# Fitting a nanobody to phosphoribosylpyrophosphate synthetase

How does a protein grip a surface where greasy side chains, charged groups and exposed backbone lie side by side? Covering the hydrophobic parts pays, but every polar group stripped of water along the way needs a new partner. That is the problem posed by our site, a patch of strands, helices and loops on phosphoribosylpyrophosphate synthetase from Flavobacteriales.

Here is the target sequence: MDNSENMDRMTTLSQVMNTLSARGIHREFRMNESCEMKFENSEKVYQPSELTILKTYRFEGDSNPDDSAVLYVVKDNAGNRGMIIDSYGADSNYPGEKFDEFLRDIPIQESEEFNF

And here is the starting nanobody: QVQLVESGGGLVQAGGSLRLSCAASGLTFSIGTMAWFRRAPGKEREFVAAIQLIRDKTYYADSVKGRFTISRDHAKNTVSLQMNSLRPEDTAVYYCAASLIPFRTGPDLAKYYQYWGQGTRVTVSA

A model of the two together, with the target as the first chain:
């Protein structure tokens, strides 16, 4: 069994967020009610081409699939690094197709830096 | 990186069944959606089925609904395509694909899949 499989079974969202925070990655990208993607404490509105997904972490709910989530480690073109956290519960934290469309269009360049 | 290896292709009579498997290795906890596409001789690649791994939601092309079933084995990091009631027009190379994003919509566009297997050939004789 390789280490990535073992990490997936033993790692929680909180543990991943703590590890990222220790590396200076603690700010979130969030889509607002106007469907604008913004970085925490910034007024800049991002287009998908201005972001790159570096890593994803899938978290399945243990006894309740409504606790499922994905964490995306993301950087912008200026080198700012942060997270997108997407909930897959009954009440997703991102309603509608605009978030899904935005997410699908973000370029992905996986980085081994985040293979905890 | 994620690597995908298909198996289970072969020659089968019309009306028969085959089960394809796709084994994922590498950073499998990063995979959000796995899918099957196929390319028949002289035709463009087309979507067959997908499974979104966070909620196990499934999607099918209209041409295969009711005949094909996609499923995953939580213990083995594999996704399977059970193909029943096969027809000569199902003859194709079948490709496993993976995306890092667990799609809620639009799993049928090949451009959204980052990882692809080498393909497994399925031939359905009349």
């Amino acid at each position: 069994m390789d280490n990535s499989e073992n990490m997936d079974r033993m790692t929680t969202l909180s543990q991943v967020m703590n590890t990222l925070s220790a590396r200076g990655i603690h700010r979130e990208f969030r889509m607002n009610e106007s469907c604008e993607m913004k970085f925490e404490n910034s007024e800049k509105v991002y287009q998908p081409s201005e972001l790159t997904i570096l890593k994803t972490y899938r978290f399945e709910g243990d006894s309740n699939p409504d606790d499922s989530a994905v964490l995306y480690v993301v950087k912008d073109n200026a080198g700012n690094r942060g997270m997108i956290i997407d909930s897959y519960g009954a009440d997703s934290n991102y309603p509608g197709e605009k978030f899904d469309e935005f997410l699908r269009d973000i370029p992905i360049q996986e980085s081994e830096e985040f293979n905890f | 990186q994620v690597q995908l290896v298909e198996s289970g292709g072969g020659l089968v009579q019309a009306g028969g069944s085959l089960r394809l498997s796709c084994a994922a290795s590498g950073l499998t906890f990063s995979i959000g959606t796995m899918a099957w596409f196929r390319r028949a001789p002289g035709k463009e690649r087309e979507f067959v089925a997908a499974i979104q791994l966070i909620r196990d939601k499934t999607y099918y092309a209209d041409s295969v609904k009711g005949r094909f079933t996609i499923s995953r084995d939580h213990a083995k990091n594999t996704v399977s395509l059970q193909m029943n009631s096969l027809r000569p027009e199902d003859t194709a190379v079948y490709y496993c694909a993976a995306s890092l994003i667990p799609f809620r919509t639009g799993p049928d566009l090949a451009k959204y899949y980052q990882y692809w297997g080498q393909g497994t050939r399925v031939t359905v004789s009349a």

All structures and binding outcomes here are model predictions, and experiments might disagree. Residues are numbered sequentially along each chain, without an antibody numbering scheme. Mutations are always in the binder, and each candidate is built from and compared with the incumbent, the best design so far.

## 1. F29S+I31L+L109P

We begin in CDR1, where F29 rests against target K55 and Y57, and both F29 and I31 hydrogen-bond through their backbones to target R58. L109, in CDR3, has no lasting target contact.

The prediction flags this trio for a possible large loss of affinity. The candidate cannot be placed reliably on the target, and the blame could lie with either loop. We keep the starting design.

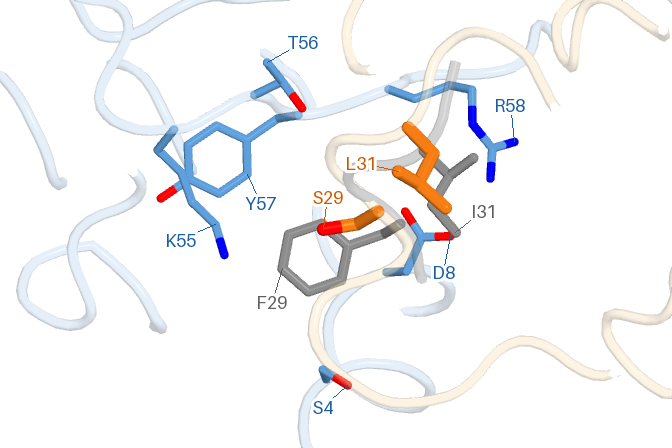
F29S and I31L are overlaid on the incumbent's pose near target K55, Y57 and R58, with old side chains gray, new ones orange and target residues blue. The close-ups each come from a single predicted structure, whose polar contacts are dashed; the text goes by what most predictions agree on, which may be fewer bonds.

## 2. G26R+L100Y+R104Y

G26 in CDR1 has no regular partner, while L100 in CDR3 touches target I108 and E110. Binder R104 forms salt bridges with target D86 and D100, hydrogen-bonds to S92 and the S87 backbone, and lies against Y88.

There is reason to expect that these mutations make binding much weaker. No dependable pose emerges. Tyrosine cannot reproduce arginine's salt bridges, which makes R104Y a natural suspect, but its effect is not isolated.

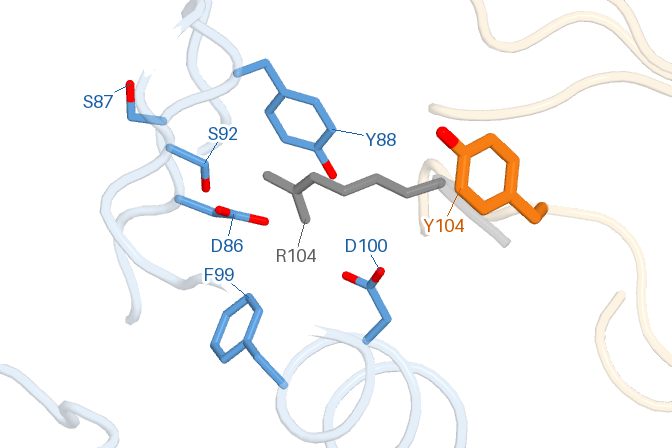
R104Y is overlaid on the incumbent's pose among target D86, S87, Y88, S92 and D100.

## 3. P102A

In CDR3, P102 sits against target V70 and Y88, and its backbone hydrogen-bonds to Y88.

Computationally, the binder carrying P102A binds far less favorably than the incumbent. Its position on the target becomes uncertain. Proline supplies both a hydrophobic ring and a constrained backbone, and in this sequence context the loop may depend on either.

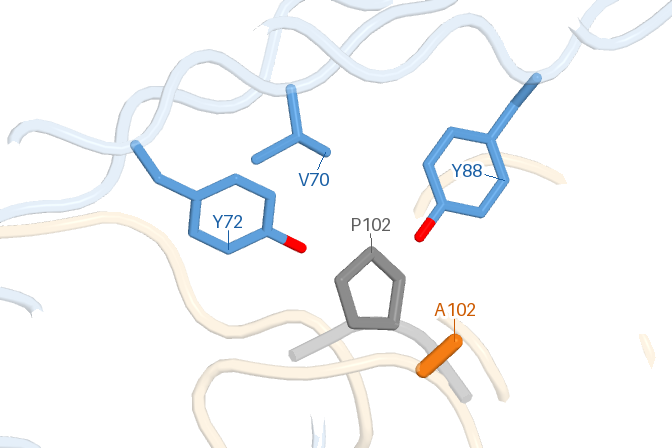
P102A is overlaid on the incumbent's pose beside target V70, Y72 and Y88.

## 4. I31Y

Back in CDR1, we put an aromatic ring on position 31, where isoleucine's contact is a backbone hydrogen bond to target R58.

The I31Y variant's predicted engagement with the target likely fades. We have no trustworthy geometry to inspect, but the bulkier side chain may shift the backbone that makes this bond.

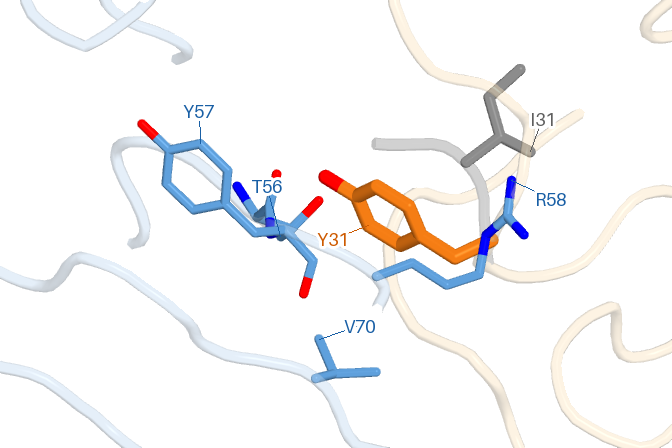
I31Y is overlaid on the incumbent's pose near target T56, Y57, R58 and V70.

## 5. F103E

F103, in CDR3, leans on the target's own R104, a helix residue. Glutamate offers that arginine a negative charge in place of a ring.

F103E draws a flag for a possible steep drop in predicted affinity. The model settles on no clear complex. Perhaps a broad aromatic face suits this arginine better than a carboxylate, which is costly to remove from water.

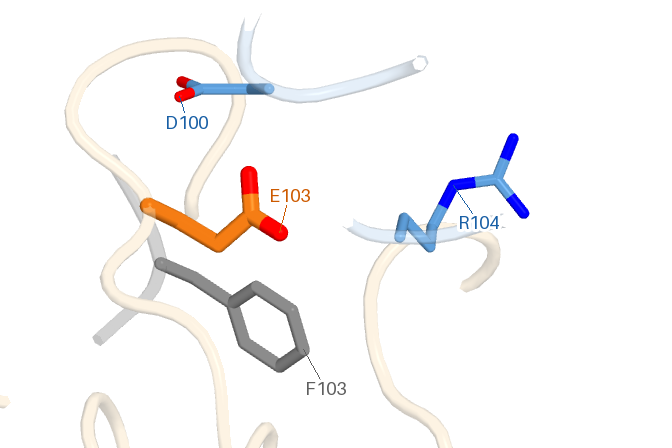
F103E is shown with target D100 and R104.

## 6. I101T

Nearby, binder I101 makes a hydrophobic contact with target L103. Threonine keeps the branched shape but is smaller and carries a hydroxyl.

We have reason to expect much weaker binding with I101T. No convincing arrangement is found, and a reasonable inference is that this spot needs nonpolar bulk.

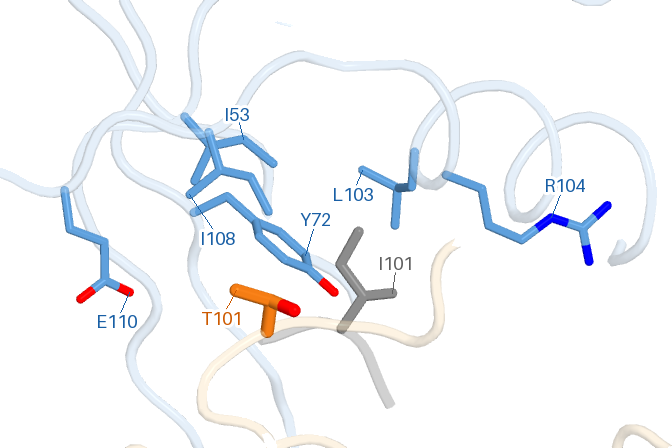
I101T is shown among target I53, Y72, L103 and I108.

## 7. Y115K

At the end of CDR3, Y115 hydrogen-bonds to target E110. Lysine brings a full positive charge to that position.

In the computation, Y115K binds comparably to the incumbent. The lysine forms a salt bridge with E110, while binder S30 loses its hydrogen bond to the target T56 backbone. One polar partner for E110 seems about as good as the other, and the mutation is not kept.

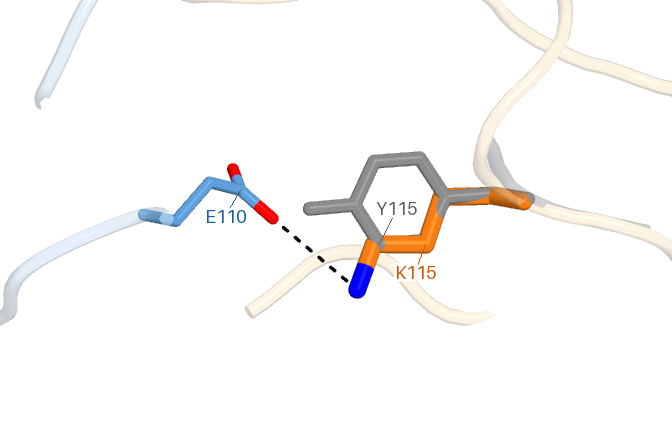
Y115K is shown beside target E110.

## 8. L100V

Now we shorten L100, the CDR3 residue lying against target I108 and E110.

The L100V variant's modelled engagement likely holds steady. Valine still reaches I108 but gives up E110, and the hydrogen bonds from binder S30 to the target T56 backbone and from binder Y112 to target D105 disappear. A smaller hydrophobe apparently suffices, but the starting design remains the incumbent.

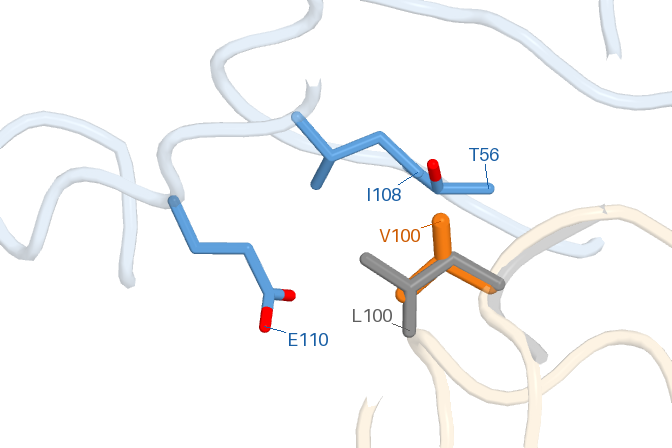
L100V is shown with target T56, I108 and E110.

## 9. S30K+L100Y+Y112D

S30 in CDR1 hydrogen-bonds with target T56. In CDR3, L100 touches target I108 and E110, while Y112 rests on target R104 and hydrogen-bonds to D105.

The flag on this combination is a possible major loss of predicted affinity. Its contacts cannot be assigned reliably. Both candidates containing L100Y fare badly, which could mean crowding, though each carries other substantial changes.

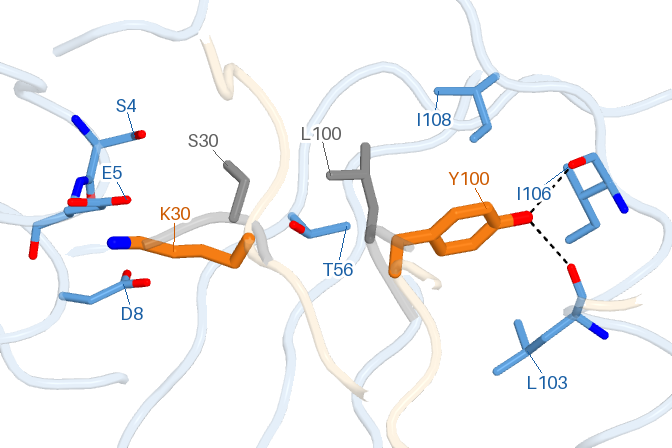
L100Y and S30K are shown with target residues including D8, T56, L103 and I108.

## 10. I101Q

We return to binder I101 and its contact with target L103, this time with glutamine, which is longer and more flexible than threonine.

There is reason to expect that I101Q weakens binding greatly. Again the pose is unresolved. Polar replacements of different lengths give the same result, suggesting that hydrophobic character is what matters here.

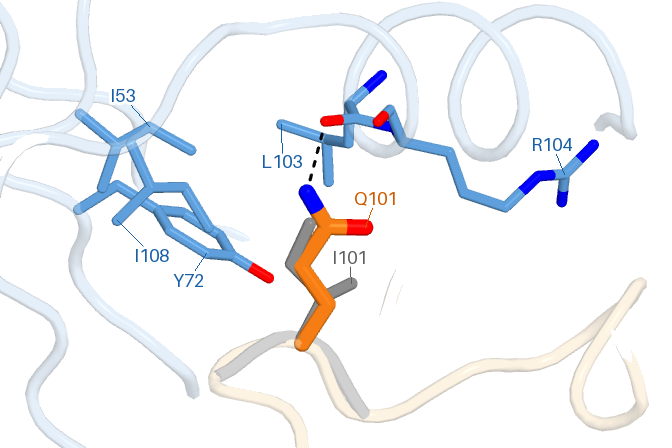
I101Q is shown among target I53, Y72, L103 and I108.

## 11. F29L+S30G+I54E

F29 and S30 lie along the target stretch from K55 to R58. I54, in CDR2, nestles among target R58, S68, A69 and Y88.

Computationally, this candidate binds much less favorably than the incumbent. It has no well-defined placement. Burying a charge at position 54 could be costly, as could loosening CDR1 with glycine, but we cannot separate the mutations.

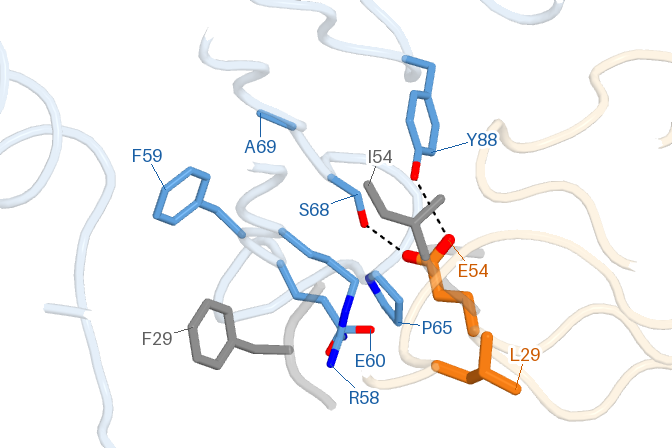
I54E and F29L are shown with target residues including R58, E60, S68, A69 and Y88.

## 12. S30G+L100R+Y115F

Here we remove the hydroxyls with which S30 bonds to target T56 and Y115 to target E110. L100, next to target I108 and E110, becomes arginine.

This variant's predicted engagement likely fades sharply. Without a credible pose, we can only suggest that lost hydrogen bonds, a looser CDR1 or a long charged group beside I108 contribute.

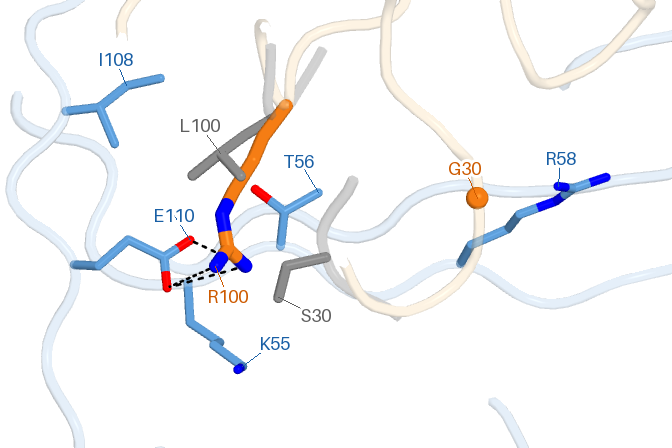
L100R and S30G are shown with target K55, T56, R58, I108 and E110.

## 13. F29D

Still working from the starting design, we replace F29 with a small acid. The phenylalanine contacts target K55 and Y57 and pairs backbone to backbone with R58.

The prediction flags F29D for a possible affinity gain, and it becomes the incumbent. Yet D29 only grazes R58, and binder S30 loses its bond to the target T56 backbone, so the contacts do not explain the gain. A negative charge may simply suit the neighborhood of target K55 and R58.

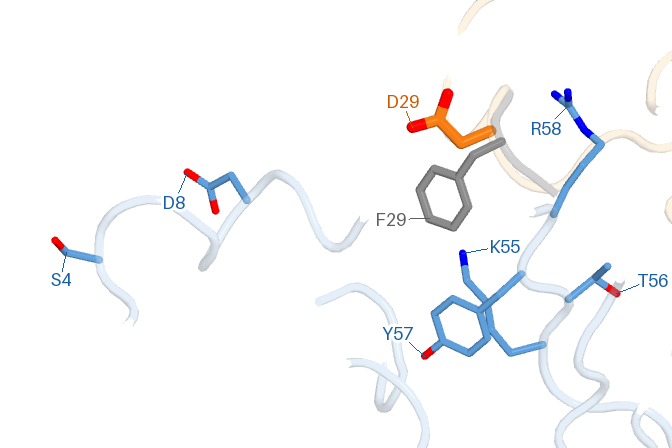
F29D is shown near target K55, T56, Y57 and R58.

## 14. I31L+P102A+T105S

With D29 in place, I31 still bonds through its backbone to target R58, and P102 meets target V70 and Y88. T105, in CDR3, touches target E97 and hydrogen-bonds to target R104.

There is reason to expect that this set makes binding stronger, and all three mutations are carried forward. L31 keeps the R58 bond, the A102 backbone bonds to target Y72, and S105 holds target R104 while adding a hydrogen bond to D100.

Elsewhere, binder T28 and Q52 gain hydrogen bonds to target R58 and Y88 respectively, and binder I54 reaches target V70. Binder R104 loses its salt bridge to target D100, and binder Y112 its bond to target D105.

Recall that P102A alone is strongly unfavorable in the predictions. Its companions, or D29, may let the loop settle differently, but no single mutation can take the credit.

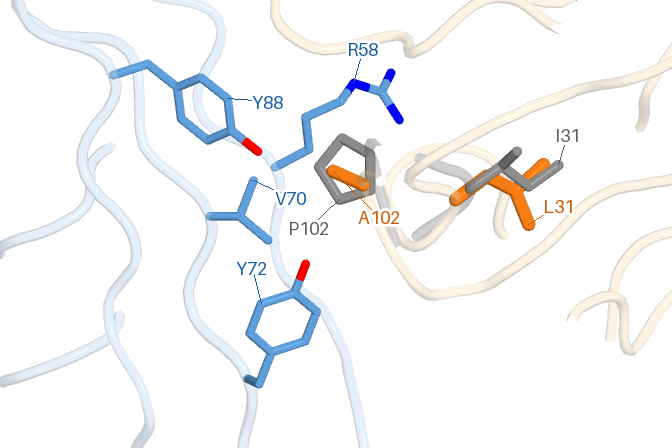
P102A and I31L are shown with target R58, V70, Y72 and Y88.

## 15. A110P

A110 lies in CDR3 and makes no persistent contact with the target.

Computationally, the binder carrying A110P binds more favorably than the incumbent, and takes its place. The proline makes no steady contact either, and binder I54 slips away from target S68 and A69. These contacts offer no explanation, though proline might stiffen CDR3 in a useful shape.

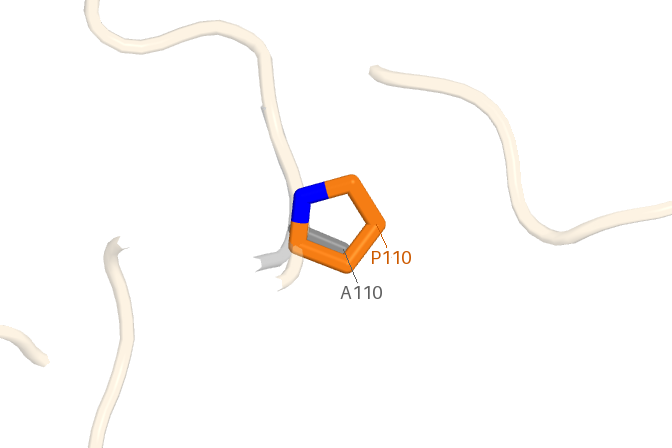
A110P is shown with no target residue close enough to draw.

## 16. R55L+L100S+S105M

In the incumbent, R55 of CDR2 lies against target P65 and Y88, hydrogen-bonding to their backbones and to S68. L100 contacts target T56, I108 and E110, and S105 bonds to target D100 and R104.

This variant's modelled engagement likely falls off steeply, so the incumbent stays. L55 retains only contact with Y88. S100 keeps a backbone bond to T56, touches I108 and hydrogen-bonds to E110. M105 lies against target E97, D100 and E101 without hydrogen bonds. Binder R104 regains its salt bridge to target D100 but leaves Y94. The lost polar networks at positions 55 and 105 plausibly outweigh the new contacts, although no mutation is tested alone.

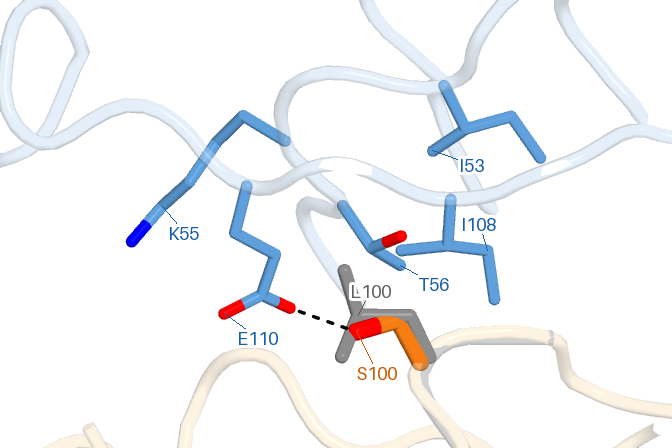
L100S is shown with target I53, K55, T56, I108 and E110.

## What this target wants

The best design carries F29D+I31L+P102A+T105S+A110P. It has a confidently modelled interface and is predicted to bind far better than the start.

Here is its sequence: QVQLVESGGGLVQAGGSLRLSCAASGLTDSLGTMAWFRRAPGKEREFVAAIQLIRDKTYYADSVKGRFTISRDHAKNTVSLQMNSLRPEDTAVYYCAASLIAFRSGPDLPKYYQYWGQGTRVTVSA

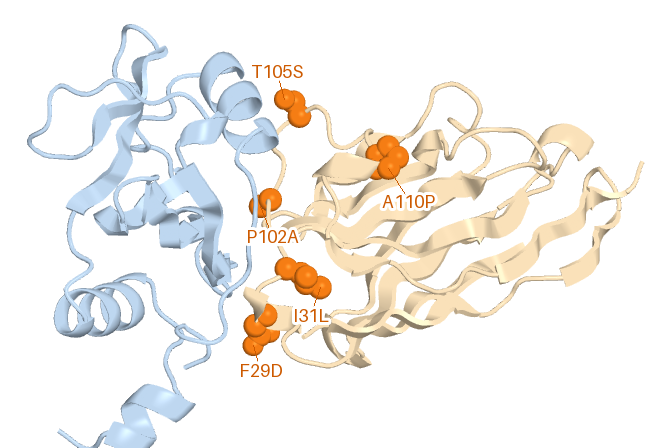
The final complex shows the target in pale blue and the binder in pale orange, with side chains that differ from the start as orange spheres.

The predictions favor a CDR3 with a hydrophobic center: leucine or valine at position 100 against target I108, isoleucine at 101 among target I53, L103 and I108, and an aromatic ring at 103 against target R104. In CDR2, the favored design keeps nonpolar I54 against target R58, V70 and Y88.

Around these sit matched polar groups. Binder R104 pairs with target D86, binder R55 bonds to the backbones of target P65 and Y88, and a small hydroxyl side chain at 105 reaches target D100 and R104. Support for these residues, as for I54, comes only from contacts and combined mutations. Target E110 accepts tyrosine or lysine at binder position 115. CDR1 holds target R58 through its backbone, with aspartate favored at 29 and an aliphatic residue at 31.

The predictions argue against polar residues at binder position 101, glutamate at 103, tyrosine at 31 and, more tentatively, removing the arginine at 55 or 104. They favor proline at 110 despite its lack of contact, and alanine at 102 only in the company of other changes, so judge each loop mutation in the sequence that will carry it.